# Editing a nanobody against a Ramlibacter RidA family protein

The target was a RidA family protein from an unclassified Ramlibacter.

Target sequence: MSIEKIQVGNALDVNKRGTTSVPAAAANGLVYTYGITAIDPQKGGVIAGDIETQTRRVLDNLQMALQAAGSSLSQAVYTTVYLRDIRGDYAGFNKAYDDYFGSNPIPRTVVQAVIRSPDARVQIQIVALQGAGKGGQ

Starting nanobody: EVQLVESGGGLVQAGGSLRLSCAASGSKVSDNLAGWYRQAPGKQRVVVASIFSDGSTAYSNSVKGRFTISRDNAKNTVYLQMNSLKPEDTAVYYCWLFVRGLKNYWGQGTQVTVSS

The two are predicted to dock like this:
Amino acid sequence: MSIEKIQVGNALDVNKRGTTSVPAAAANGLVYTYGITAIDPQKGGVIAGDIETQTRRVLDNLQMALQAAGSSLSQAVYTTVYLRDIRGDYAGFNKAYDDYFGSNPIPRTVVQAVIRSPDARVQIQIVALQGAGKGGQ
Amino acid sequence: EVQLVESGGGLVQAGGSLRLSCAASGSKVSDNLAGWYRQAPGKQRVVVASIFSDGSTAYSNSVKGRFTISRDNAKNTVYLQMNSLKPEDTAVYYCWLFVRGLKNYWGQGTQVTVSS
Repeated sequence: MSIEKIQVGNALDVNKRGTTSVPAAAANGLVYTYGITAIDPQKGGVIAGDIETQTRRVLDNLQMALQAAGSSLSQAVYTTVYLRDIRGDYAGFNKAYDDYFGSNPIPRTVVQAVIRSPDARVQIQIVALQGAGKGGQ
Repeated sequence: EVQLVESGGGLVQAGGSLRLSCAASGSKVSDNLAGWYRQAPGKQRVVVASIFSDGSTAYSNSVKGRFTISRDNAKNTVYLQMNSLKPEDTAVYYCWLFVRGLKNYWGQGTQVTVSS
């Protein structure tokens, strides 16, 4: 039994506090990602944009983190979604989210939360299967 | 059918430059997340650079300031300009396209060898 800590190789690895999180960890054939926002993987910090723009960036960031772990969004088992303003953003969130998962829906939880980064409209974490699939590496 | 064809690799002396190209067909690079990965002998394939649909870019710490990813939407082509090359940049470089709908596409790779 071992836990593999994952590094992506860009600013997704950078925790604001420097040492308290990793982008993902793998164990027992599963990959667990951190809760990611629409962070700019070059500079850090949340990109400007509406809920659709930020949702697409979050999912692209998650794909990069999962790919570093030998996984992909196509191997996702479950998503947990935190929205800053669920009443205002649910429809726009779903529009962007469904561009990715609409043809392969998986279980999800979508709730409102106070997100640590004040510019973030959305934060998502994923559990996925580890290993090569047709849509992965 | 999405296909990615890399070109531009080769042998270069340290301090030199190369430009890699990745011609895509079957999907628009401008609509998607694209990037370059590399794999050195005996190592895992790791990200080098990425370009998002909005044109913003990101780089690994090892290449930041030396490499530039760009694209030409009219030619549906992604580029990697590699300057100030070092022997540790020696690897097979792979073009990557992540298409919405959860599909990953990879090129066959192009070898870059940097001699000291």

The site centred on a helical face bearing target R56, R57, D60, Q63, M64 and Q67. Nearby lay target D99 and Y100 and the loops around target N10 and Q42.

Numbering is sequential along each chain, and residues not marked as the target's are the binder's. Every complex was modelled and every binding outcome predicted, with nothing measured.

## Design 1: S56→G, L102→V

S56 in CDR2 hydrogen-bonded to target R57, and L102 in CDR3 lay against target L73, S74, Y100 and F101.

The variant was predicted to bind more tightly than the start, and both edits were carried forward. G56 only grazed target R57, and V102 target S74, while L33 gained target Q63. These contacts did not clearly explain the improvement.

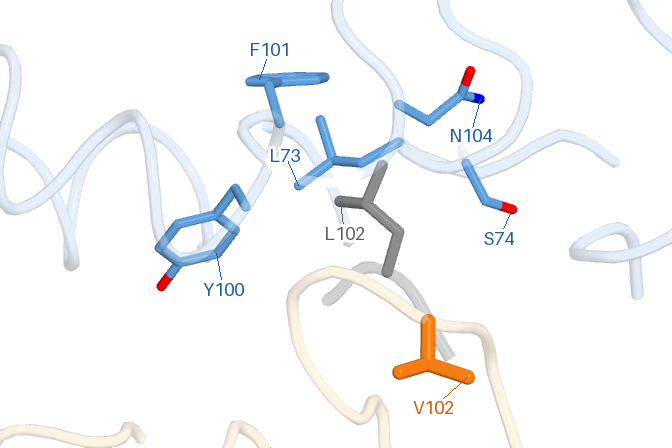
L102→V near target L73, S74, Y100 and F101, with the old side chain gray, the new one orange and the target's residues blue. Each close-up shows one of several predicted models, with close polar atoms joined by dashes; the text goes by what most predictions agree on, which may be fewer bonds.

## Design 2: F52→I, N104→S

F52 in CDR2 rested on target R57 and D60. N104 in CDR3 hydrogen-bonded to target Q63, Q67 and G135.

Predicted binding fell sharply from the best design so far. No reliable pose emerged, leaving the cause unresolved.

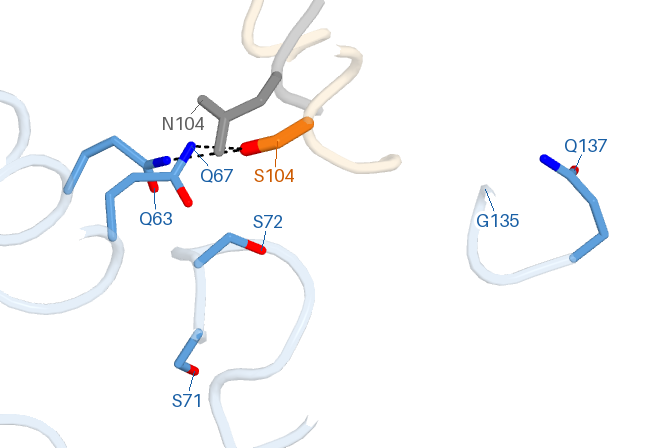
N104→S near target Q63, Q67 and G135.

## Design 3: L33→S, A58→V, V102→A

L33 in CDR1 covered target D60, Q63 and M64. A58 in CDR2 brushed target N10 and Q42, and V102 target S74.

The modelled interface was plausibly as stable as before, and the edits were dropped. S33 hydrogen-bonded to target D60, V58 reached target N10, P41 and M64, and A102 met target L73 and S74. S50 and W96 lost target M64, perhaps cancelling those gains.

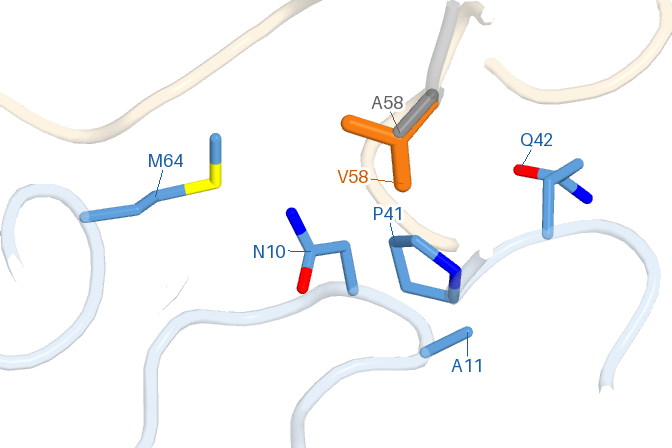
A58→V near target N10, P41 and M64.

## Design 4: F52→L, F98→L, N104→E

F98 in CDR3 touched target Q63, L73 and Y100. F52 sat on target R57 and D60, and N104 bonded to target Q63, Q67 and G135.

These edits made predicted binding much weaker. L52 added target P41 and M64, L98 kept only target Q63, and E104 lost target G135. Framework V47 also left target V8 and G9. Thinner packing may have contributed.

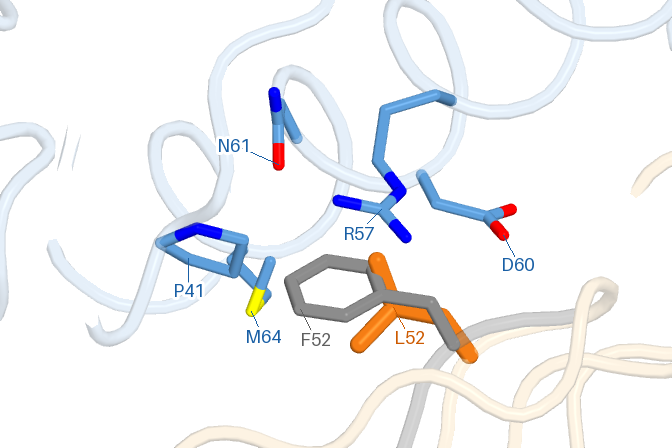
F52→L near target P41, R57, D60 and M64.

## Design 5: F52→L, N104→D

The edits replaced the ring over target R57 and D60 and the amide bonded to target Q63, Q67 and G135.

This variant was predicted to bind about as tightly as the best design so far and was not kept. L52 again spread to target P41 and M64, while D104 hydrogen-bonded to target Q63 and S72. Leucine apparently supplied enough hydrophobic surface to replace the ring.

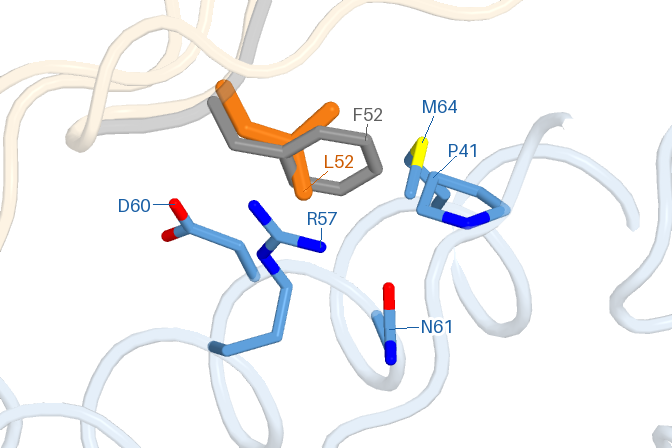
F52→L beside target R57, D60, N61 and M64.

## Design 6: L33→E, G56→N

L33 lay across target D60, Q63 and M64, and G56 skimmed target R57.

The computed change in binding was a large decrease, with no dependable pose. A carboxylate beside target D60 could have been repelled, although that edit was not tested alone.

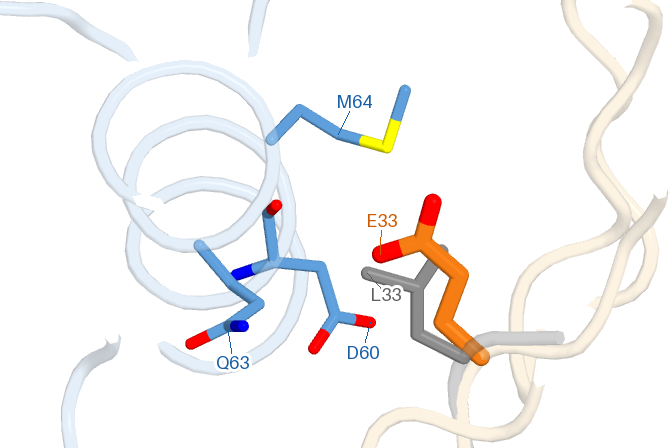
L33→E, laid onto the earlier pose, near target D60, Q63 and M64.

## Design 7: F52→L, N104→E

F52 contacted target R57 and D60, and N104 target Q63, Q67 and G135.

The predicted interface was about as stable as before, and neither edit was retained. L52 packed as in design 5, and E104 hydrogen-bonded to target S72 and S74. Design 4 differed only by F98→L, which implicated that edit in its decline.

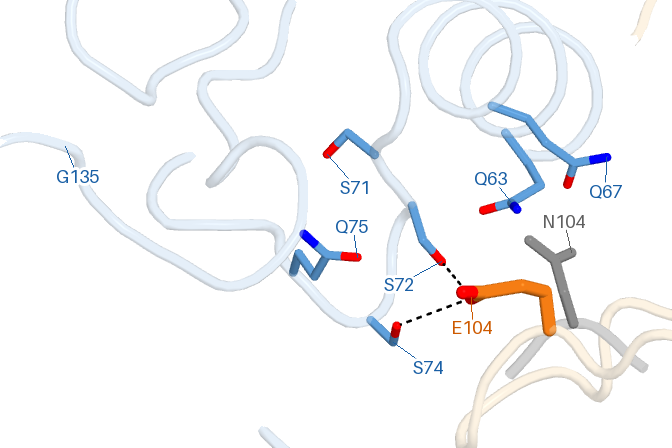
N104→E near target Q63, Q67, S72 and S74.

## Design 8: S50→F, F52→Y, S53→Y

In CDR2, S50 touched target M64, F52 met target R57 and D60, and S53 hydrogen-bonded to target D60 through backbone and side chain.

The edits made little difference to predicted binding and were set aside. F50 stayed on target M64, Y52 hydrogen-bonded to target N61, and Y53 leaned on target R56. New contacts may have offset the lost bonds to target D60.

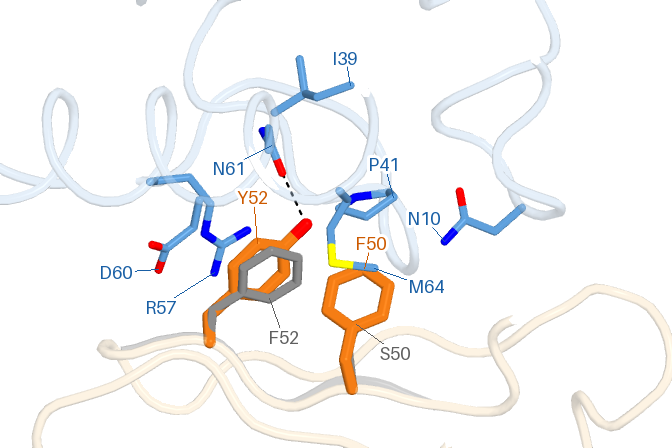
F52→Y and S50→F near target P41, R57, N61 and M64.

## Design 9: F52→K, S53→N, D54→A

F52 and S53 engaged target D60, and F52 also touched target R57, the salt-bridge partner of D54 in CDR2.

The variant was predicted to bind far less tightly than the best design so far and could not be placed reliably. Removing an acid while adding lysine near target R57 probably spoiled the charge match.

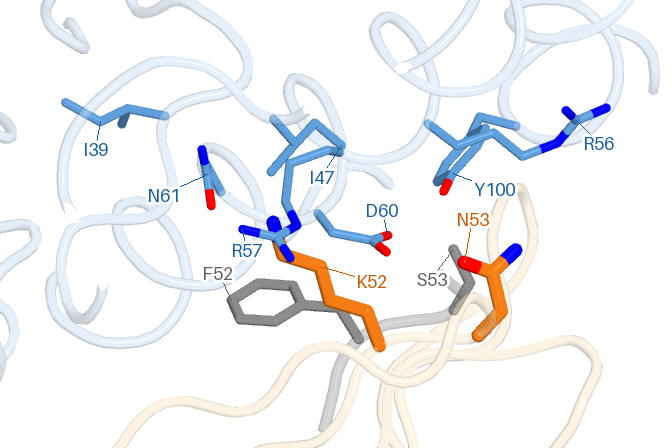
F52→K and S53→N, laid onto the earlier pose, near target R56, R57 and D60.

## Design 10: F52→W, D54→W, F98→I

F52 and D54 both held target R57, while F98 contacted target Q63, L73 and Y100.

Computed binding dropped steeply, and no trustworthy pose was found. Crowding by the tryptophans and loss of the salt bridge were possible causes.

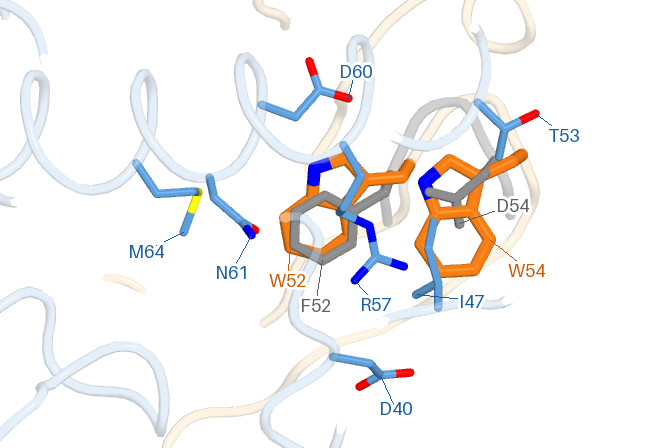
F52→W and D54→W, laid onto the earlier pose, near target I47, R57 and D60.

## Design 11: S50→D, F98→S

S50 lay against target M64, and F98 against target Q63, L73 and Y100.

The modelled interface was plausibly as stable as before, and the edits went no further. D50 still touched target M64, and S98 hydrogen-bonded to target Q63. The ring at 98 seemed dispensable, so its loss alone could not explain design 4.

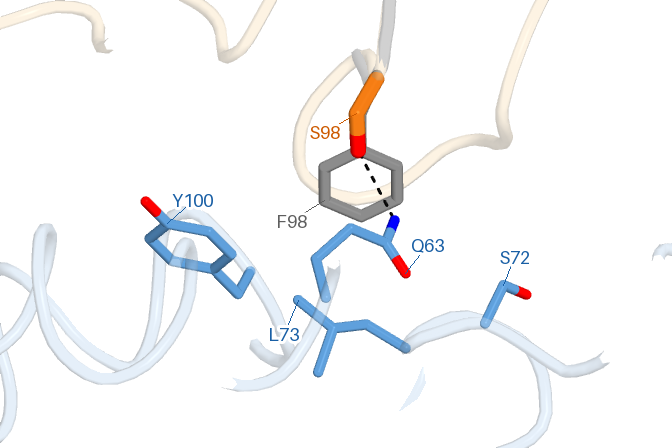
F98→S near target Q63, L73 and Y100.

## Design 12: N32→R, F98→P

N32 in CDR1 had no lasting target contact. F98 touched target Q63, L73 and Y100.

The pair made predicted binding stronger and was carried forward. R32 found no steady partner, and P98 touched only target Q63. Elsewhere, D54 reached target I47 and R100 hydrogen-bonded to target Y100. Proline may have stiffened CDR3 usefully, but neither edit was isolated.

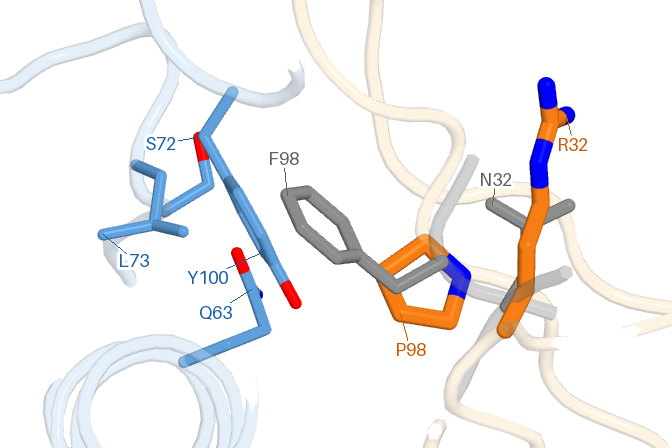
F98→P and N32→R, shown with target Q63, L73 and Y100.

## Design 13: L33→F, G101→L

L33 covered target D60, Q63 and M64, and G101 in CDR3 grazed target Y100 and S103.

This variant was expected to bind much less tightly than the best design so far. F33 kept the same partners and L101 had no steady ones. The pose shifted, and S50 and W96 lost target M64. Extra bulk at either position may have unseated the binder.

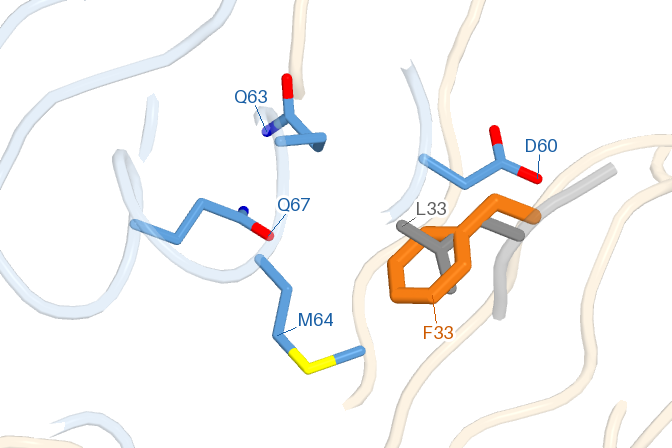
L33→F near target D60, Q63 and M64.

## Design 14: A58→D, Y59→F, R100→H

In CDR2, A58 rested on target Q42, and Y59 brushed target A11 and Q42. R100 in CDR3 contacted target D99 and Y100 but sat near the likewise positive target R56.

Predicted binding increased, and all three edits were kept. D58 hydrogen-bonded to target N10 and Q42 and the backbone of target A11. F59 remained peripheral, and H100 lay against target Y100. The new bonds, reduced repulsion or both probably helped, even though D54 now sat near acidic target D40.

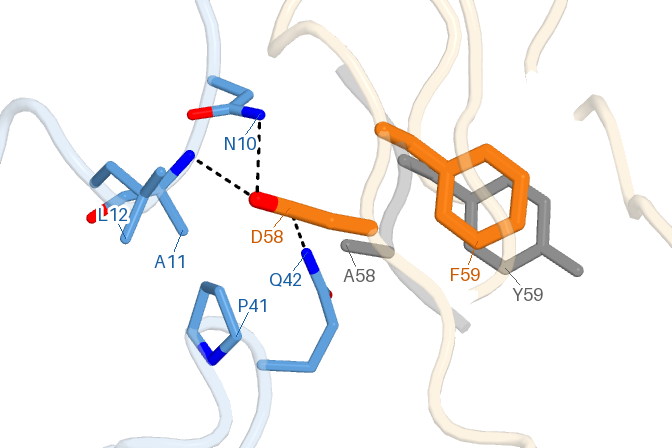
A58→D and Y59→F near target N10, A11 and Q42.

## Design 15: F52→L, D58→A, H100→R

F52 covered target R57, D60 and M64, D58 bonded to target N10, A11 and Q42, and H100 touched target Y100.

The modelled interface was plausibly far less stable. L52 added target P41, A58 lost the hydrogen bonds, and R100 again approached target R56. Since leucine at 52 had been tolerated, the two reversions were the likelier cause.

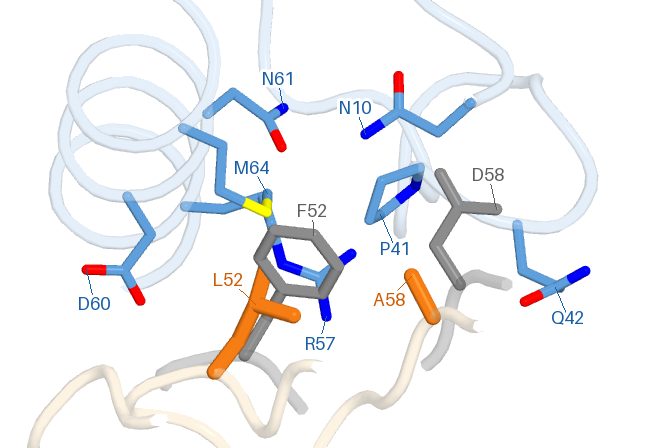
F52→L and D58→A near target N10, P41, Q42 and R57.

## Design 16: S53→P, D58→E, G101→V

S53 hydrogen-bonded to target D60, and D58 to target N10, A11 and Q42. G101 skimmed target Y100 and S103.

The edits made predicted binding far weaker, leaving no credible pose. Proline lacks serine's hydrogen-bond donors, glutamate reaches farther than aspartate, and valine restricts a loop more than glycine. Any of these could have mattered.

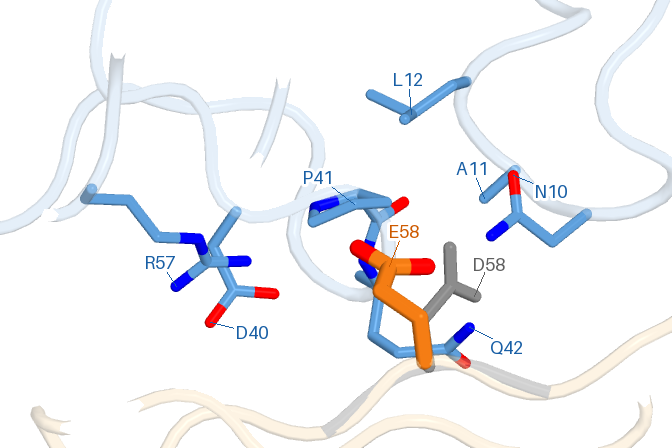
D58→E, laid onto the earlier pose, near target N10, A11 and Q42.

## The final design

Design 14 was the best overall and was predicted to bind far better than the start, with a confidently modelled interface. It carried N32→R, S56→G, A58→D, Y59→F, F98→P, R100→H and L102→V.

Final sequence: EVQLVESGGGLVQAGGSLRLSCAASGSKVSDRLAGWYRQAPGKQRVVVASIFSDGGTDFSNSVKGRFTISRDNAKNTVYLQMNSLKPEDTAVYYCWLPVHGVKNYWGQGTQVTVSS

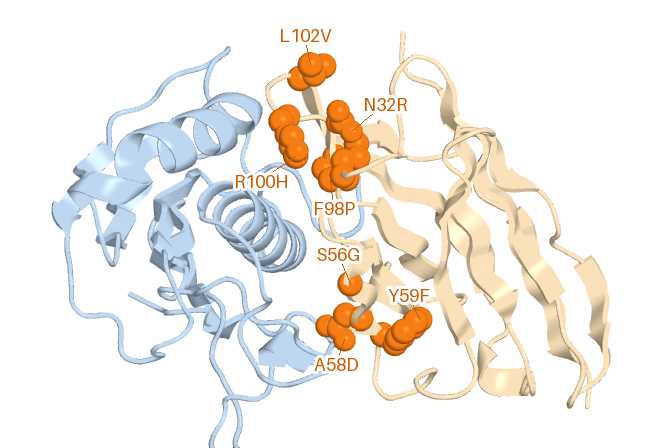
The final complex, with the target pale blue, the binder pale orange and side chains changed from the start as orange spheres.

## What this target wants from a binder

The predictions favored hydrophobic cover over target Q63 and M64 from L33 and W96, with phenylalanine or leucine alongside at 52. Polar partners surrounded this patch: S53 for target D60, an acid at 54 for target R57, and aspartate at 58 for target N10, A11 and Q42. In CDR3, the favored combination had proline at 98, histidine at 100 and valine at 102, while 104 tolerated an amide or an acid.

The predictions argued against an acid or a ring at 33, bulk at 101, losing the acid at 54, and isoleucine, lysine or tryptophan at 52. Each was tested only alongside other edits, so these warnings remain tentative. Leucine at 98 was disfavored more directly, though in just one background.